The target is a CENP-V/GFA domain-containing protein from Oceanospirillales.

Target sequence: MTLTCTCHCGNVEITLPQLPETAVSCNCSICRRLGTWWTKYEKADVSIVFNQQPSVGYIWGDRCIEFQHCPICACVTHYTGTSNYPSTQVAINVRLLSLSEQQNIHIRHFDGADSWTFLDE

Starting binder sequence: NEEEERRRRLERLMRIFRRAPARHSNKLEELKKVMREYKDEIRSLSLEELRELVDRVFEAADAFFFGGAGIVKERLQKVVDTGDWEYFDELIQ

Backbone model:
């Protein structure tokens, strides 16, 4: 059952093949500032459409992943691998889903900042 | 006994692998440094022990997409799957 979500202004439109069972809240430096919940998909299974203009990327750290945000409303929507780590996968910020859809997602808390383990599991 | 000593060594290596990426923005290079420093101890692992290390240390890769730590996971998984330690040796050159 496919799902569609957007950034706040509708510019970035994402269609997922199914509701994820889980997503990750990571507390590393970038993720805690972004406030995102990540789940991964194969790029081939996801549609990402830009209705007005392309998302803008941010690369830091080991420069292996690139975070994308809508330049109109600032929503962080997804991230992909860079040339330093080419990947067939994309990570989607599932906080873009509706509140009712979010309620069906089990959030796992990953301590990327210190222990590098999942907390409370 | 020998089984208990191997378990303690494996647990220690897992802690070392976890600490390297947690504190640094360049996770790939920090993991490579650890792998170079502990090369002999890592290569002494059985493939079953290496599989456990990969499964437990890189568990989050099953849940979401890693950056440079994902490269390390993929290479170690190839050692586990094939028994060919060249995948490890090439990574740490």
């Amino acid at each position: 059952m496919t799902l569609t979500c957007t950034c706040h202004c509708g510019n970035v439109e994402i269609t997922l093949p199914q509701l994820p069972e889980t997503a990750v809240s990571c507390n590393c430096s970038i993720c805690r500032r972004l406030g995102t919940w990540w789940t991964k998909y194969e790029k081939a299974d996801v549609s990402i459409v830009f209705n007005q203009q392309p998302s803008v990327g941010y690369i830091w750290g080991d420069r292996c992943i690139e975070f994308q945000h809508c330049p109109i409303c600032a929503c962080v929507t997804h991230y992909t691998g860079t040339s330093n780590y080419p990947s067939t996968q994309v990570a989607i910020n599932v906080r873009l889903l509706s509140l009712s859809e979010q309620q069906n997602i089990h959030i796992r808390h990953f301590d990327g900042a210190d222990s590098w383990t999942f907390l409370d599991e | 006994n020998e089984e208990e000593e191997r378990r303690r060594r494996l647990e220690r290596l897992m802690r070392i692998f976890r600490r390297a990426p947690a504190r640094h923005s360049n996770k790939l290079e920090e993991l490579k440094k650890v792998m170079r420093e502990y090369k002999d101890e890592i290569r002494s692992l059985s493939l079953e022990e290496l599989r456990e290390l990969v499964d437990r240390v890189f568990e989050a890769a099953d849940a979401f997409f890693f950056g440079g730590a994902g490269i390390v996971k993929e290479r170690l998984q190839k050692v586990v799957d094939t028994g060919d330690w060249e995948y490890f040796d090439e990574l740490i050159q």

All structures and outcomes here are a model's predictions, plausible but untested by experiment.

Round 1 gives the binder arginine in place of Ala22, aspartate in place of Gly67 and threonine in place of Glu74. Ala22, in helix 1, rests against target Asp114 and Trp116; Gly67 grazes the target, and Glu74 hydrogen-bonds to target Tyr85. The variant ranks far lower, with no reliable pose. Arginine may be too large for the site, though any of the three mutations could be responsible.

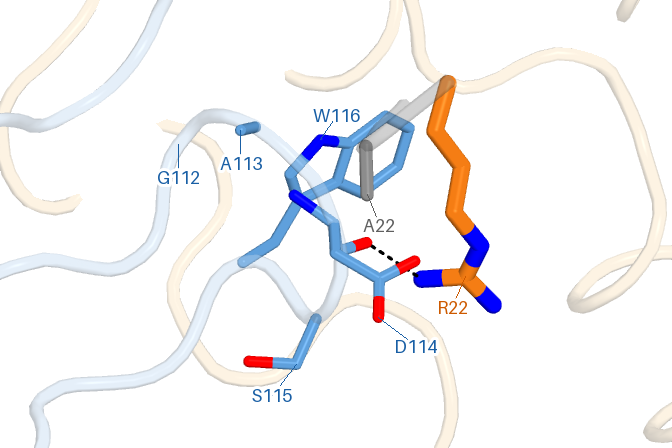
Arginine (orange) in place of Ala22 (gray), with target residues including Asp114 and Trp116 in blue. Dashes in these pictures mark polar contacts in a single prediction; the text goes by what most predictions agree on, which may be fewer bonds.

Round 2 puts alanine in place of Pro21, which touches target Trp116, and valine in place of Ala61, whose backbone in helix 3 hydrogen-bonds to target Lys40. Predicted binding is improved, and this becomes the running best. Both contacts persist, while target Trp116 exchanges packing with binder Val57 and Phe58 for packing with Lys27 and a bond to the Val57 backbone. Removing proline may steady helix 1, but neither mutation is tested alone.

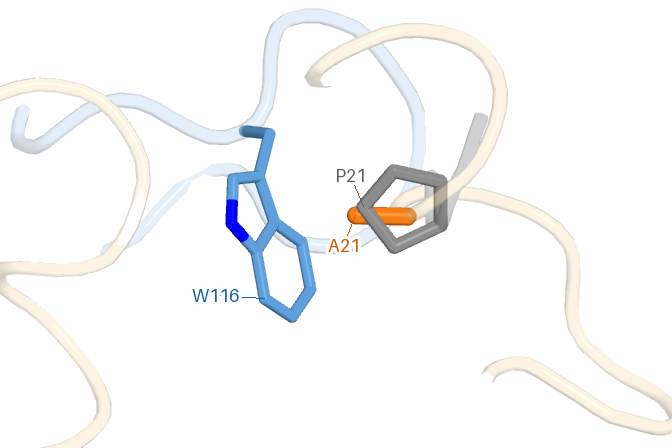
Alanine in place of Pro21, beside target Trp116.

Round 3 tries lysine in place of Ala22, tryptophan in place of Val57 and methionine in place of Gly70. The old residues respectively touch target Asp114, bond to Trp116 and skim Tyr85. Predicted binding is greatly reduced, and the binder cannot be placed with confidence. Crowding by the larger side chains is plausible.

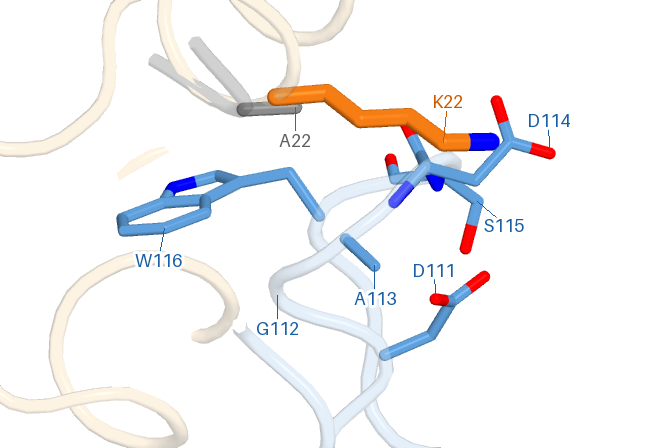
Lysine in place of Ala22, overlaid on the earlier pose near target Asp114 and Trp116.

Round 4 has tyrosine in place of both Phe64 and Gly70. Phe64, in a binder loop, sits against target Val24, Cys26, Trp38 and Phe110, while Gly70 skims target Tyr85. The design ranks lower. Tyr70 meets target Tyr85, and Tyr64 shifts to hydrogen-bond with target Thr22 and Arg108. These bonds may not repay leaving much of the hydrophobic patch.

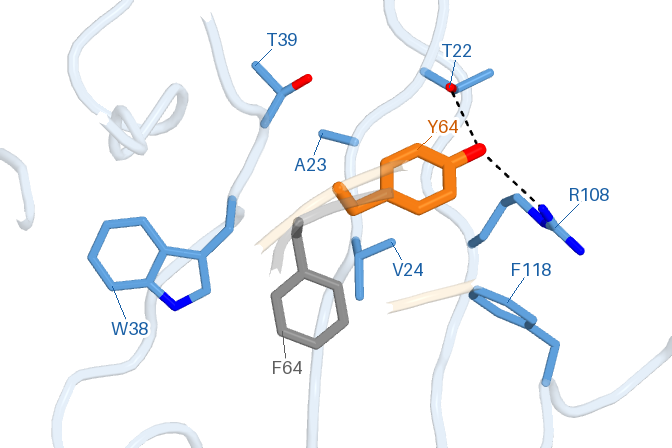
Tyrosine in place of Phe64, among target Thr22, Val24, Trp38 and Arg108.

Round 5 introduces phenylalanine in place of Val61, which bonds to target Lys40, and valine in place of Ile71, which lies against target Tyr85 from helix 4. The variant is predicted to bind worse. Both contacts survive, and although binder Phe66 loses touch with target Lys40, the contacts offer no clear explanation.

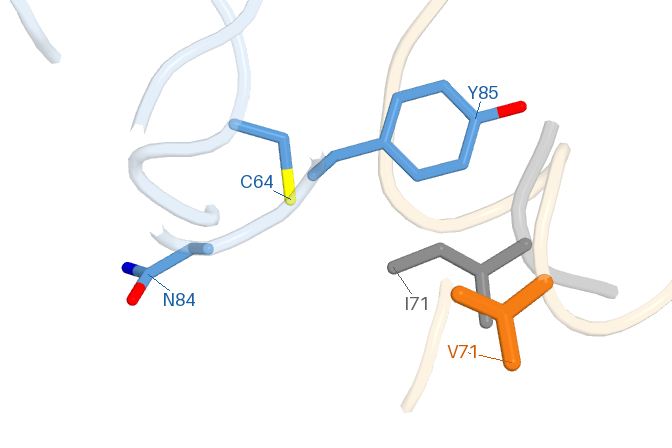
Valine in place of Ile71, near target Cys64 and Tyr85.

Round 6 tests leucine in place of Ala21, valine in place of Asn26 and proline in place of Leu47. Ala21 touches target Trp116, loop residue Asn26 touches target Asp62, and Leu47 has no lasting partner on the target. Predicted binding is essentially unchanged, so the running best stands. Leu21 keeps its contact, and Val26 meets target Trp60 and Gly61 and bonds to the Asp62 backbone, without evident net benefit.

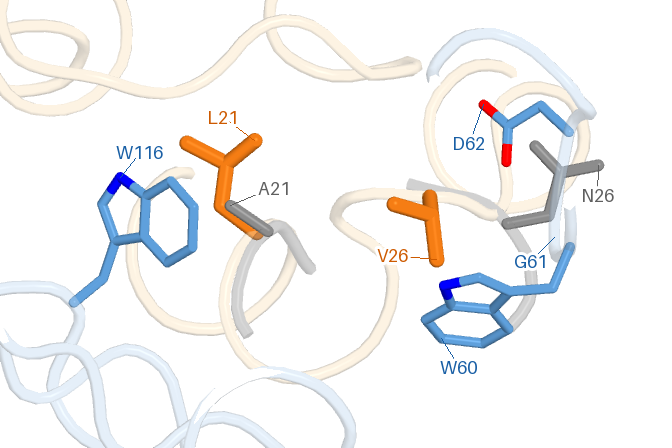
Valine in place of Asn26 and leucine in place of Ala21, with target Trp60, Asp62 and Trp116.

Round 7 puts valine in place of Asp62, proline in place of Ala63 and histidine in place of Phe64 on the binder. The first two only brush the target, while Phe64 occupies the hydrophobic patch. The design ranks far lower. Pro63 now meets target Val24 and Cys26, His64 moves to target Trp116, and Val61 loses its bond to target Lys40. Proline may distort the end of helix 3.

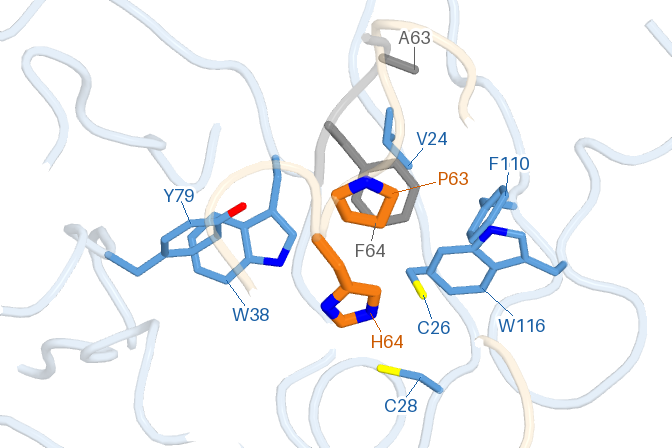
Histidine in place of Phe64 and proline in place of Ala63, with the old binder overlaid on the new pose near target Val24, Cys26 and Trp116.

Round 8 combines leucine in place of Ala21, aspartate in place of Leu28 and glutamate in place of Asp55. Ala21 contacts target Trp116, Leu28 in helix 2 grazes target Asp62, and Asp55 makes no consistent contact. Predicted binding falls sharply, and no dependable pose emerges. Since Leu21 is tolerated in round 6, repulsion between binder Asp28 and target Asp62 is a likelier cause.

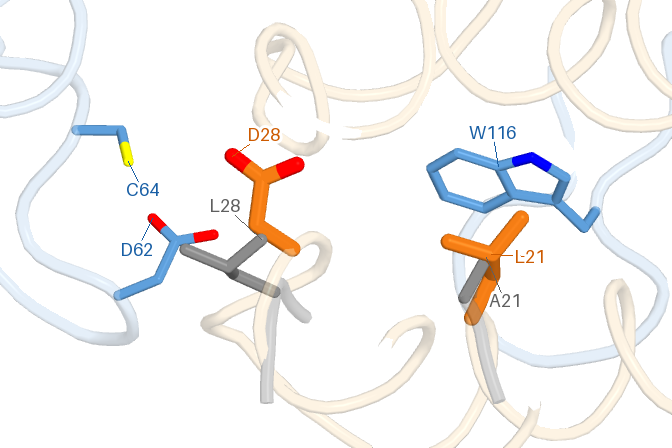
Leucine in place of Ala21 and aspartate in place of Leu28, overlaid on the earlier pose near target Asp62 and Trp116.

Round 9 has methionine in place of Ala60, which touches target Phe110 and Phe118, and tyrosine in place of Phe64 on the hydrophobic patch. It ranks about level and is not kept. Met60 also reaches target Trp116, and Tyr64 retains phenylalanine's contacts, so tyrosine alone need not cause the shift of round 4.

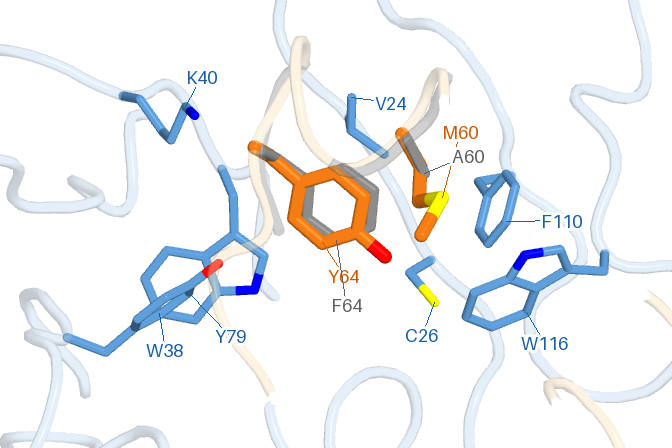
Tyrosine in place of Phe64 and methionine in place of Ala60, with target Trp38, Phe110 and Trp116.

Round 10 tries histidine in place of Phe64 on that patch, and glutamine in place of Glu74, now only grazing target Tyr85. Predicted binding is reduced. Gln74 remains peripheral, His64 loses target Phe110, and binder Phe66 gives up several contacts. The more polar histidine may suit this nonpolar surface less well.

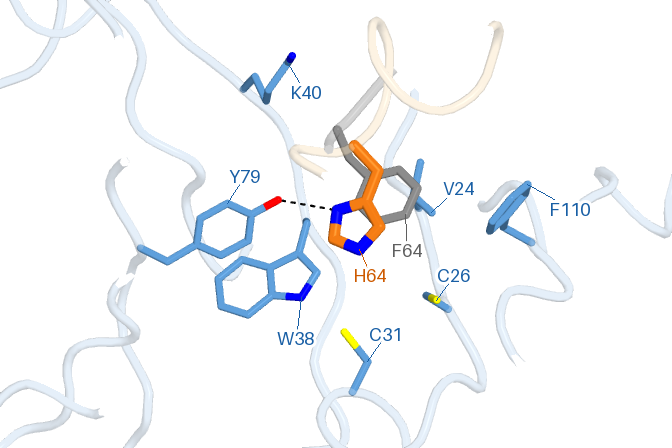
Histidine in place of Phe64, among target Val24, Trp38, Tyr79 and Phe110.

Round 11 brings histidine in place of Arg18, tyrosine in place of Phe64 and glutamine in place of Phe66. Arg18 lies along target Trp116 and Thr117, Phe64 covers the patch, and Phe66 nestles among target Ile65, Tyr79, Val90 and their neighbours. The variant is predicted to bind far worse. His18 loses target Trp116, Tyr64 stays on the patch, and Gln66 makes only glancing contact. Losing the well-packed ring at 66 is probably the main cost.

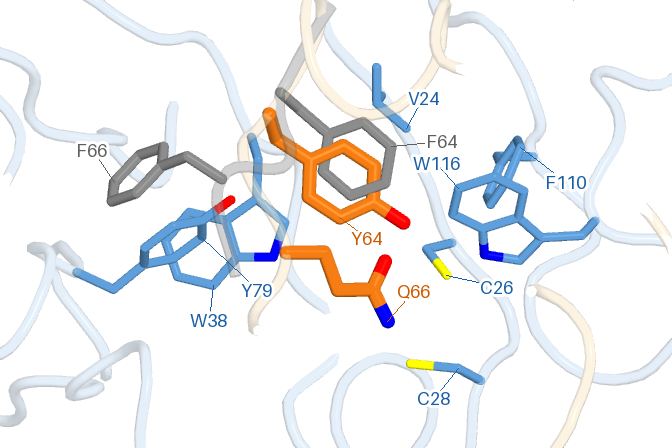
Glutamine in place of Phe66 and tyrosine in place of Phe64, near target Trp38, Tyr79 and Phe110.

Round 12 puts isoleucine in place of Ala63, alanine in place of Phe64 and phenylalanine in place of Leu91. Ala63 brushes the target, Phe64 covers the patch, and Leu91 in helix 5 has no regular target contact. The design ranks higher and becomes the running best. Ile63 packs against target Thr22, Val24 and Phe118 and bonds to the Lys40 backbone. Ala64 keeps target Val24, Trp38 and the bond to Tyr79, while Phe91 stays uninvolved. Binder Leu28 also engages target Asp62 and Tyr85. Added bulk at 63 may offset the lost ring, though the effects cannot be separated.

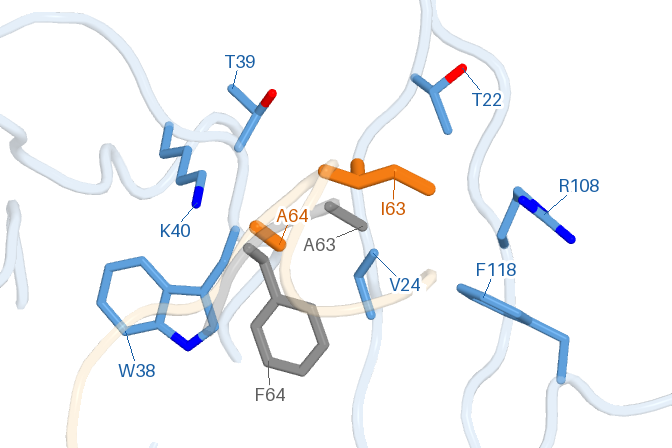
Alanine in place of Phe64 and isoleucine in place of Ala63, with target Thr22, Val24, Trp38 and Lys40.

Round 13 tests tryptophan in place of Phe66, seated by target Ile65, Tyr79 and Val90, and phenylalanine in place of Ala69, against target Trp116. Predicted binding is reduced. Phe69 keeps its partner, but Trp66 moves to target Val24 and Cys26, suggesting that the larger ring does not fit the original site.

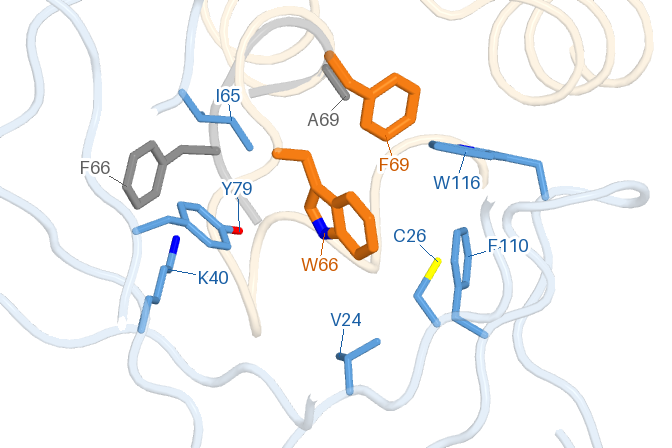
Tryptophan in place of Phe66 and phenylalanine in place of Ala69, with target Val24, Tyr79 and Trp116.

Round 14 introduces methionine in place of Ala22, beside target Asp114 and Trp116, and tryptophan in place of Leu28, beside target Asp62 and Tyr85. The variant ranks far lower. Met22 loses target Trp116, Trp28 loses the backbone bond to target Asp62, and binder Arg23 loses its salt bridge to target Asp114. Either larger residue may push the surfaces apart.

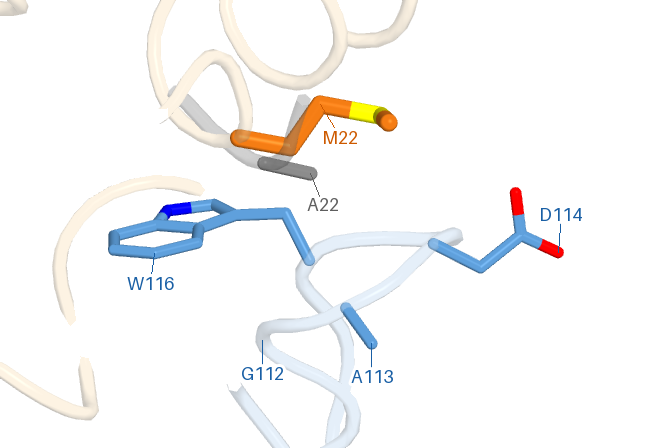
Methionine in place of Ala22, near target Asp114 and Trp116.

Round 15 has leucine in place of Ala21, against target Trp116, and proline in place of Ala60, against target Phe110 and Phe118. Predicted binding is little changed, and neither mutation is kept. Those contacts persist and Pro60 adds target Trp116, but binder Leu28 releases target Asp62, so gains and losses may cancel.

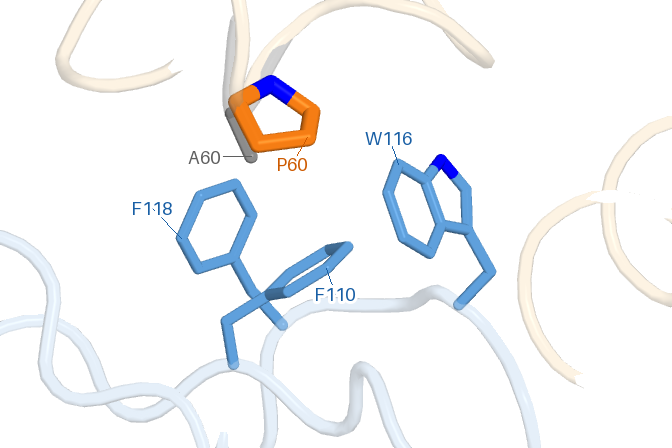
Proline in place of Ala60, with target Phe110, Trp116 and Phe118.

Round 16 tries glutamine in place of Arg23, which pairs with target Asp114, and aspartate in place of Ile71, which touches target Cys64 and Tyr85. The design is predicted to bind worse. The salt bridge disappears, and Asp71 retains only target Tyr85. Lost charge pairing and poorer nonpolar packing could both contribute.

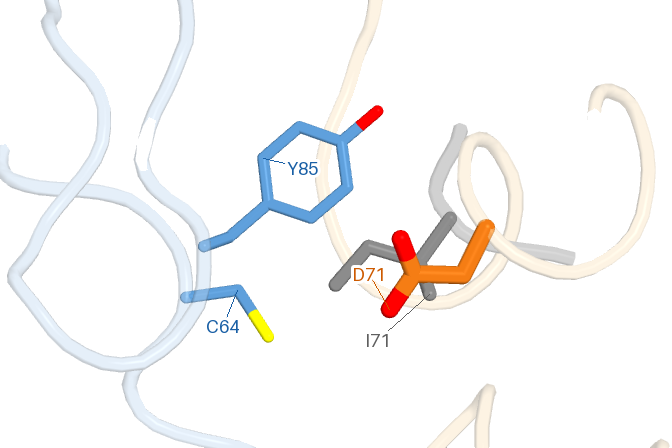
Aspartate in place of Ile71, beside target Cys64 and Tyr85.

Round 17 combines phenylalanine in place of Ala21, leucine in place of Lys27 and histidine in place of Glu59. The first two contact target Trp116, while Glu59 forms a salt bridge with target Arg108 and touches Phe118. Predicted binding is greatly reduced, with no trustworthy pose. Losing the salt bridge or crowding target Trp116 could explain this.

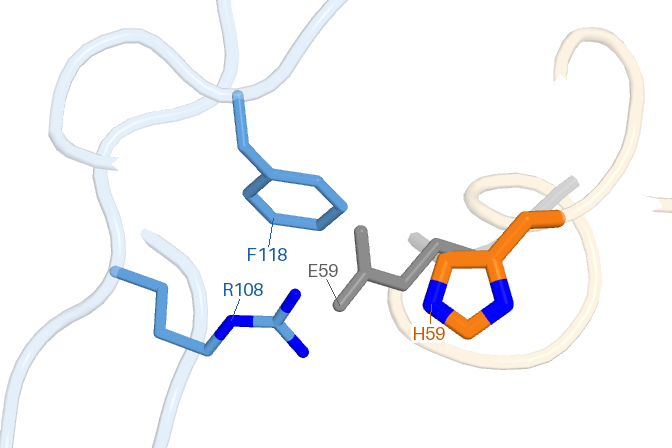
Histidine in place of Glu59, near target Arg108 and Phe118.

The best design overall comes from round 12 and carries the new residues Ala21, Val61, Ile63, Ala64 and Phe91. It ranks far higher than the start, and its interface is predicted with confidence.

Final binder sequence: NEEEERRRRLERLMRIFRRAAARHSNKLEELKKVMREYKDEIRSLSLEELRELVDRVFEAVDIAFFGGAGIVKERLQKVVDTGDWEYFDEFIQ

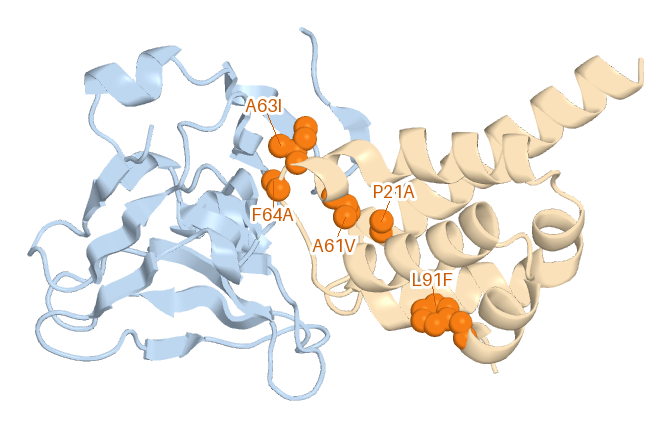
The final complex, with the target pale blue, the binder pale orange and the changed side chains as orange spheres.

The predictions favor a binder that covers the target's strands with hydrophobic residues: Ile63 by target Val24 and Phe118, Phe65 on the patch around target Trp38, and Phe66 by target Tyr79 and Val90. Alanine suffices at 64 alongside Ile63, and backbone hydrogen bonds to target Lys40, Asp62 and Tyr79 accompany this packing. They also favor alanines at 21 and 22 against target Trp116, aliphatic Leu28 and Ile71 against target Tyr85, and salt bridges from Arg23 to target Asp114 and from Glu59 to target Arg108. Leucine at 21 and methionine or proline at 60 appear tolerated. Although every mutation is tested alongside others, the predictions argue against long side chains at 22, aspartate or tryptophan at 28, histidine at 64, glutamine or tryptophan at 66, and valine or aspartate at 71.